The target was an ATP-binding protein from Mycobacteriales, possibly a single domain of it. Its site was largely helical, with a hydrophobic patch bordered by charged side chains, and the binder was a nanobody. All structures and binding outcomes described here were computed rather than measured.

Target sequence: MTGVGKIEELERNSGAPVELRVVADAEQLPVVRAVAETLAVLGDFTLDDIADIKLVVDEVCSELIAGALPGAELTCAFTVSDVGIRISSSSVLVADQVPKSDSFGWHVLQTLTDSIAMSEQSTPDGTSVSVDVVKRRSNT

Starting nanobody, numbered sequentially rather than by an antibody scheme: QVQLQESGGGLVQAGGSLRLSCAASGSSIRGLAAGWYRQAPGKQREFVAISRDDIAAYAGSVKGRFTISRDNAKNTVYLQMNSLEPEDTAVYYCNVQIGRADYWGQGTQVTVSA

A model of the two together, with the target as the first chain:
């Protein structure tokens, strides 16, 4: 059964996401940046886009790490397509340490990305926070 | 507690250049995100540039004209501003992020005359 309208609404993905899981610790930021850079290079992004992608992932992950529960993990999923890159980052945070949309780092993210969204879900131990960003290719 | 002191602002004609400096004290800025923001009269504060380690990103309105850099030995962040336009007139603030805390300087006035 072909639902043409529904197919056009589905986001095109050119491959499975690459997932990275590390301890939610600032010392892991260079590892996260290196993975992001490698995927952006392999995806043929421009040098300017690569720099933006690296800073975006750094800012998102820094915000999550800053509020993370002791021993929590940071998970990043990267999906590269012909439109751009989607980065989904998540951790479990102390309930009152969830990133705020009026913070300095959030303004940087809004400037460097085409979309950004955050979701929260309470768990018995804290708050599960996920931040999804999309950066479109700047090829023209 | 980290303290930030900006310098290098002033009056310059359109097309000119200025270099802003932000000297940090009380804590090393090595490994920290540091950046520049600006606020024109009656407008909201606007992101200009940010760096961490060897990477940097810029607002679209300044890309290609402004360059952020740092000297860890001097604990200082710089903003080289070239091809200045009247629309660049603003108070420029240095910012350093430590964890979730933002530390701001007092600002330095940049005025670009036509």
């Amino acid at each position: 059964m072909t639902g043409v309208g529904k197919i056009e609404e589905l986001e095109r993905n050119s491959g499975a996401p690459v997932e990275l899981r590390v301890v939610a610790d600032a010392e892991q930021l260079p590892v996260v940046r290196a993975v992001a850079e490698t995927l952006a290079v392999l995806g043929d992004f421009t040098l300017d886009d690569i720099a933006d992608i690296k800073l975006v992932v750094d800012e998102v992950c820094s915000e999550l790490i800053a509020g993370a529960l002791p021993g929590a993990e940071l998970t990043c999923a990267f999906t590269v397509s012909d439109v751009g890159i989607r980065i989904s980052s998540s951790s479990v945070l102390v309930a009152d340490q969830v990133p705020k949309s009026d913070s300095f780092g959030w303004h940087v993210l809004q400037t460097l990305t085409d979309s950004i969204a955050m979701s929260e879900q309470s768990t018995p131990d804290g708050t599960s926070v996920s931040v999804d960003v999309v950066k479109r290719r700047s090829n023209t | 507690q980290v303290q930030l002191q900006e310098s290098g602002g002033g009056l310059v004609q359109a097309g000119g250049s200025l270099r802003l400096s932000c000297a940090a004290s009380g804590s090393s800025i090595r490994g920290l995100a540091a950046g520049w923001y600006r606020q024109a009269p009656g407008k909201q504060r606007e992101f200009v540039a940010i760096s961490r380690d060897d990477i940097a990103a810029y607002a679209g309105s300044v890309k290609g004209r402004f360059t952020i850099s740092r000297d860890n030995a001097k604990n200082t962040v710089y903003l080289q501003m070239n091809s200045l336009e009247p629309e660049d007139t603003a108070v420029y603030y240095c910012n350093v992020q430590i964890g979730r805390a933002d530390y701001w300087g007092q600002g330095t006035q940049v005025t670009v005359s036509a």

In the starting model, the nanobody's framework residues Y37, F47 and W104 and CDR2 residues I50, I55 and A57 covered the target's L55, F104, V108, T111 and L112. Around them, binder R52, D53, K63 and R100 formed salt bridges with target D58, R33, D52 and E63, respectively.

## Candidate 1: R52V/D102Y

With R52V/D102Y, the modelled complex seemed much more loosely bound. Binder R52 had bridged to target D58 and hydrogen-bonded to S62, whereas binder D102 only grazed target F104. The variant could not be placed confidently. Valine can make neither of arginine's polar contacts, a plausible cause, but the two swaps were not separated.

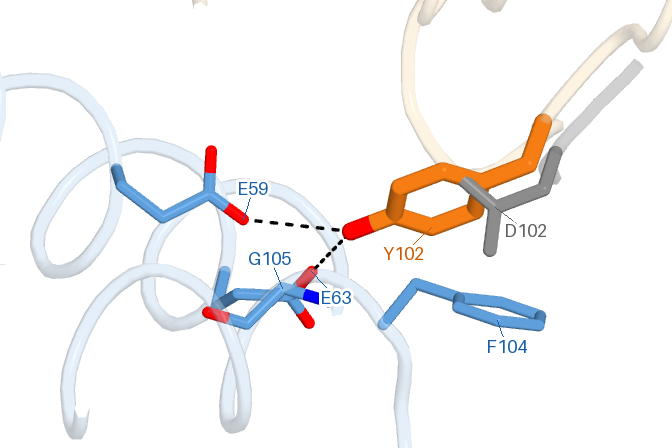
D102Y near target E59, E63, F104 and G105, with the old side chain gray, the new one orange and target residues blue. Here and below, any dashes link polar atoms that lie close in one sampled model; only those that persist from model to model count as bonds in the text.

## Candidate 2: I98R

The prediction for I98R was a large setback. Binder I98, in CDR3, had no persistent contact with the target, and the arginine variant had no reliable pose. The contacts did not explain this, though isoleucine may have supported the loop's shape.

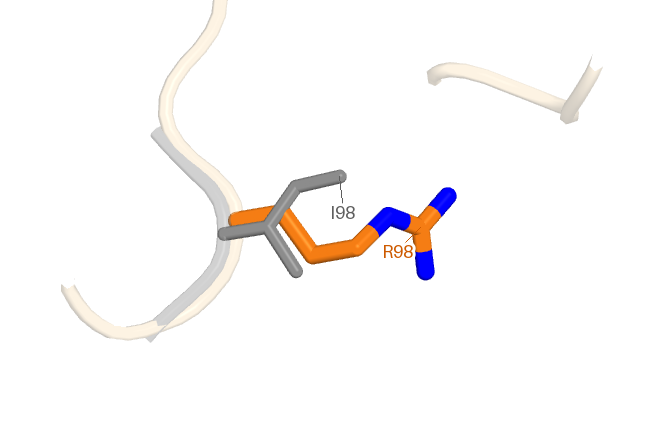
I98R, with no target residue close enough to be drawn.

## Candidate 3: D53E

Our calculations indicated that D53E disfavored complex formation. Binder D53 had paired with target R33, and glutamate kept the charge while adding one methylene. The pose nevertheless became uncertain, suggesting that side-chain length mattered as well as charge.

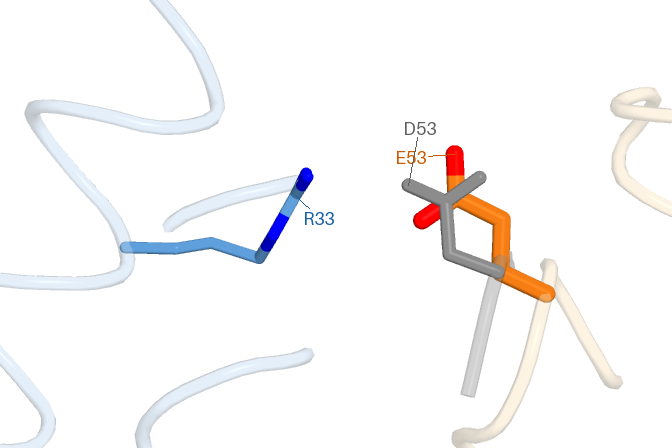
D53E beside target R33.

## Candidate 4: I55R

I55R was predicted neither to help nor to hurt binding. Binder I55 had rested against target K54 and L55. In a shifted pose, the arginine instead bridged to target E59 and packed against F104, while binder R100 lost its hydrogen bond to the target's E63 backbone. Gains and losses apparently cancelled, and the starting design remained the running best.

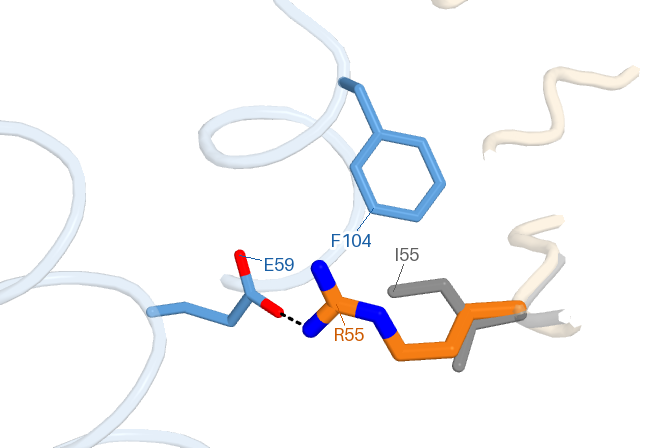
I55R with target E59 and F104, the old binder laid onto the new pose.

## Candidate 5: Y58M

What Y58M did to predicted binding was improve it greatly. Both tyrosine and methionine at this CDR2 position only brushed target L112, but binder I55 gained packing against target R33. The slimmer, more flexible side chain may have let CDR2 settle better, although so small a contact change hardly explained the gain. This became the running best.

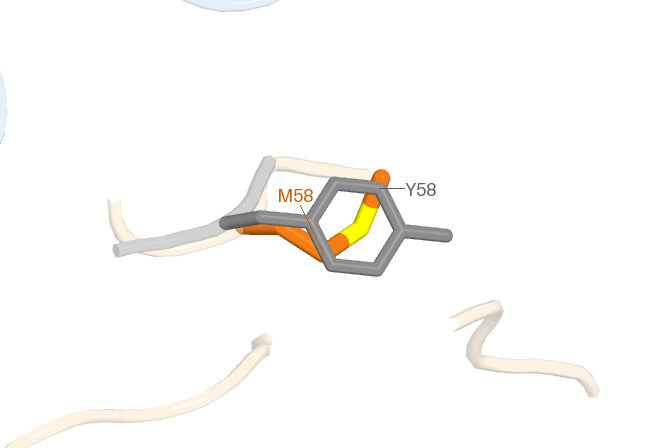
Y58M, with no target residue near enough to appear.

## Candidate 6: D53Y

With D53Y, the computed complex seemed far more loosely bound than the running best. Tyrosine removed the charge that had paired with target R33, and no dependable pose emerged. Together with the glutamate result, this pointed to a preference for a short acidic side chain.

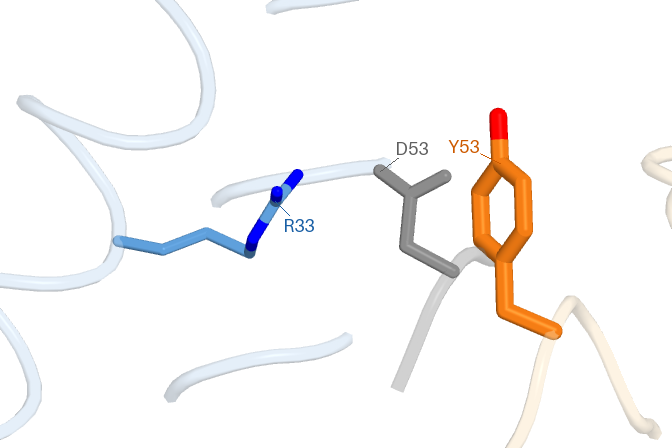
D53Y beside target R33.

## Candidate 7: Q97R/R100Q

Q97R/R100Q came out as a predicted improvement. Binder Q97 had only skimmed target E59 and G105, whereas the new arginine formed salt bridges with both E59 and E63. At binder position 100, glutamine gave up arginine's bonds to target E63, but kept a hydrogen bond to the backbone of the target's own Q97 and packed against A66.

In effect, CDR3's positive charge moved to where it could reach two carboxylates, which may explain the gain, though neither swap was tried alone. Both joined Y58M in the running best.

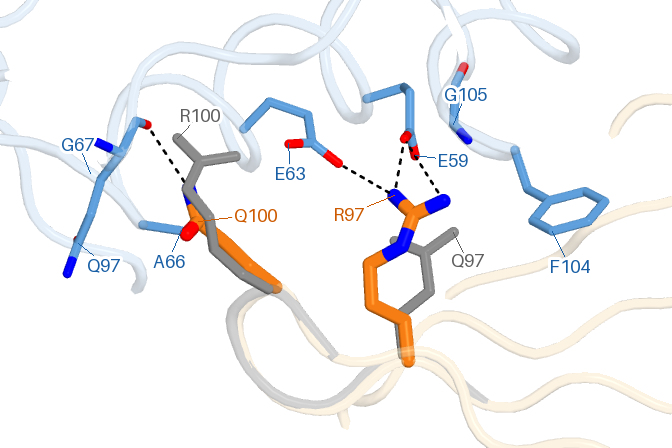
Q97R/R100Q among target E59, E63, A66, G67, Q97, F104 and G105.

## Candidate 8: M58P/A59L

The calculations indicated that M58P/A59L strongly disfavored complex formation. Leucine packed against target T111, which alanine had scarcely reached, but proline lost methionine's light touch on target L112. Binder F47 also lost its backbone hydrogen bond to target H107, while binder K63 no longer lay near the like-charged target K135. Proline may have distorted the backbone, or leucine may have crowded the interface.

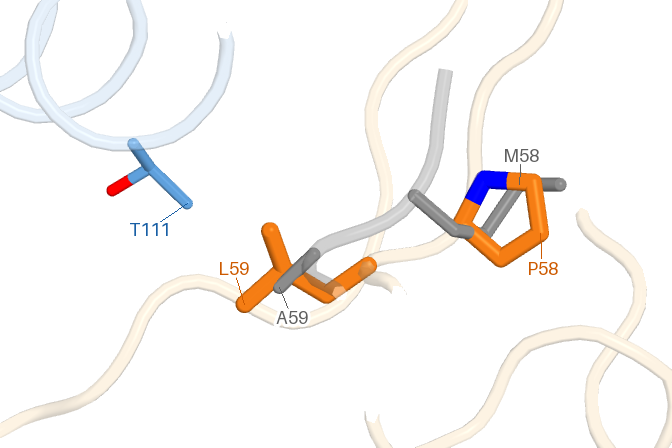
M58P/A59L with target T111.

## Candidate 9: R97G

R97G was predicted to hurt binding badly. It removed the side chain that bridged target E59 and E63, and the pose became unreliable. With binder R100 already replaced, neither position could offer that acidic pair a positive charge. Glycine may also have loosened CDR3.

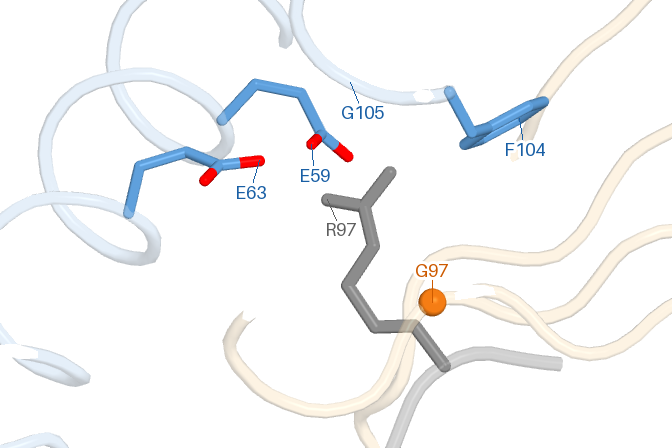
R97G near target E59, E63, F104 and G105.

## Candidate 10: D53W/I55R

Relative to the running best, D53W/I55R sharply reduced predicted binding. Binder D53 had paired with target R33, and binder I55 had packed against target R33, K54, L55 and D58. No trustworthy pose remained. Since I55R had been neutral in the starting design and other replacements of D53 had fared poorly, tryptophan was the likelier cause.

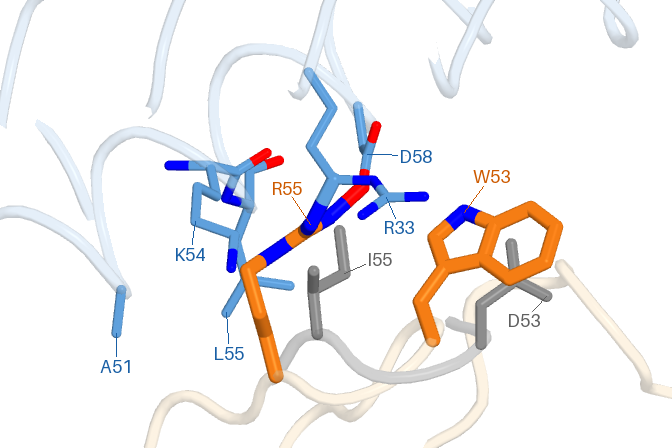
D53W/I55R with target R33, A51, K54, L55 and D58.

## Candidate 11: R52H/A57D

With R52H/A57D, the modelled complex seemed much more weakly held. Binder R52 had engaged target D58 and S62 despite lying near the positive R33, and binder A57 had nestled against target L55 and L112. The variant's placement was uncertain. Histidine is shorter than arginine and mostly neutral, while aspartate is costly to bury against leucines, so either could have been responsible.

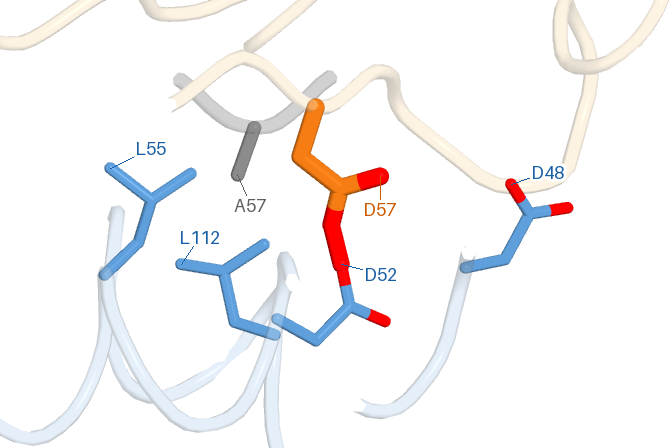
A57D near target D48, D52, L55 and L112.

## Candidate 12: Q100W/D102W

The computed result for Q100W/D102W was a major setback. Binder Q100 had touched target A66 and bonded to the target's Q97 backbone, while binder D102 lay at the fringe of target F104. The variant could not be positioned with confidence, perhaps because two bulky rings did not fit this edge of the site.

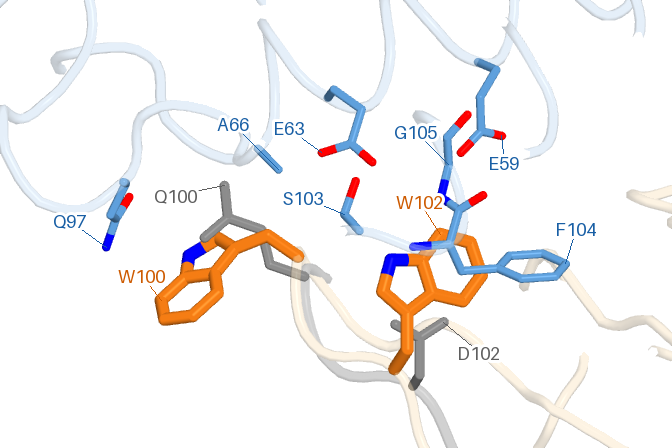
Q100W/D102W with target E59, E63, A66, Q97, S103, F104 and G105.

## Candidate 13: I55T/A56N

Our calculations indicated that I55T/A56N heavily disfavored the complex. Threonine hydrogen-bonded to target K54 and packed against A51 and L55, but gave up isoleucine's contacts with R33 and D58. Asparagine, like alanine, only grazed target A51 and L55, and binder F47 lost its backbone bond to target H107. The new hydrogen bond apparently did not repay these losses, though the swaps could not be judged separately.

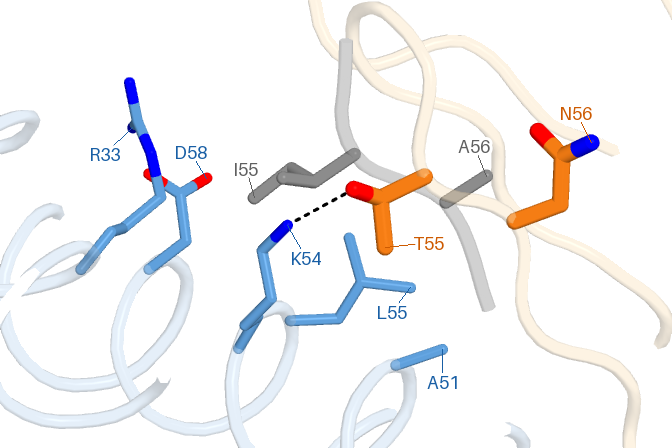
I55T/A56N with target R33, A51, K54, L55 and D58.

## Candidate 14: I50E/R52N

I50E/R52N was predicted to hurt binding severely. Binder I50 had packed against target L55 and V108, and binder R52 had held target D58 and S62. No convincing pose was found. Glutamate brought charge to a hydrophobic position and asparagine could not supply the salt bridge, so both swaps were suspect.

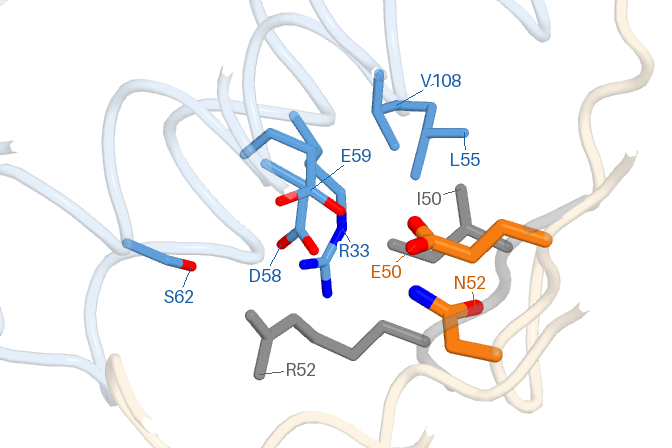
I50E/R52N with target R33, L55, D58, E59, S62 and V108.

## Candidate 15: D102P

What D102P did to predicted binding was reduce it. Proline lost aspartate's marginal contact with target F104, and binder Q100 lost its hydrogen bond to the target's Q97 backbone. Proline's restricted backbone may have reshaped CDR3.

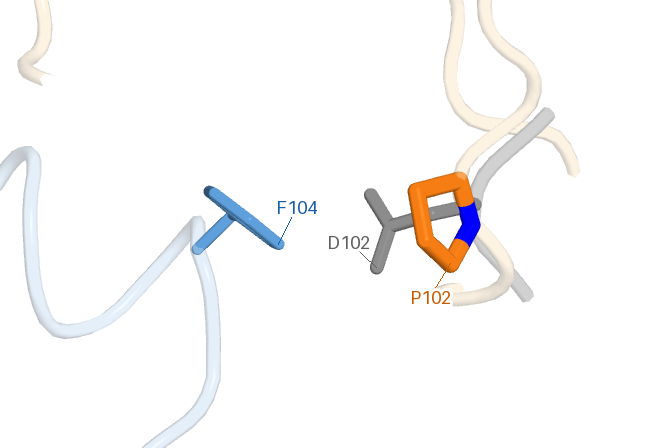
D102P beside target F104.

## What the predictions favor

The best design overall was candidate 7, carrying Y58M/Q97R/R100Q. It had a confidently modelled interface and far better predicted binding than the start.

Final sequence: QVQLQESGGGLVQAGGSLRLSCAASGSSIRGLAAGWYRQAPGKQREFVAISRDDIAAMAGSVKGRFTISRDNAKNTVYLQMNSLEPEDTAVYYCNVRIGQADYWGQGTQVTVSA

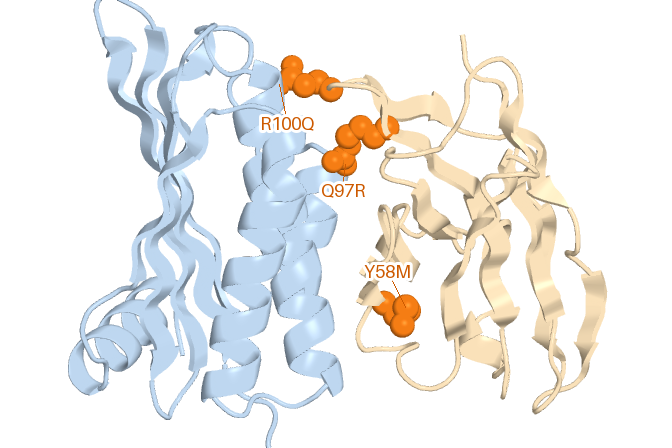
The whole final complex, with the target pale blue, the binder pale orange and side chains that differ from the start as orange spheres.

The predictions favored nonpolar cover for the target's hydrophobic patch. Binder Y37, R45 and W104 surrounded target F104, and binder F47 covered target V108, T111 and L112, although none of these framework positions was varied. Binder I50, I55 and the small A57 gathered around target L55, and methionine was preferred to tyrosine at binder position 58.

Around that patch, the models favored well-placed charges: binder R52 for target D58 and S62, the short D53 for target R33, and R97 for target E59 and E63, accompanied by Q100. The changes to avoid were removing or lengthening those charged side chains, replacing binder I98 with arginine and putting proline at binder position 102. On the weaker evidence of paired swaps, the predictions also argued against acids facing the target's leucines, smaller polar residues in place of binder I55, and large aromatics at binder positions 100 and 102.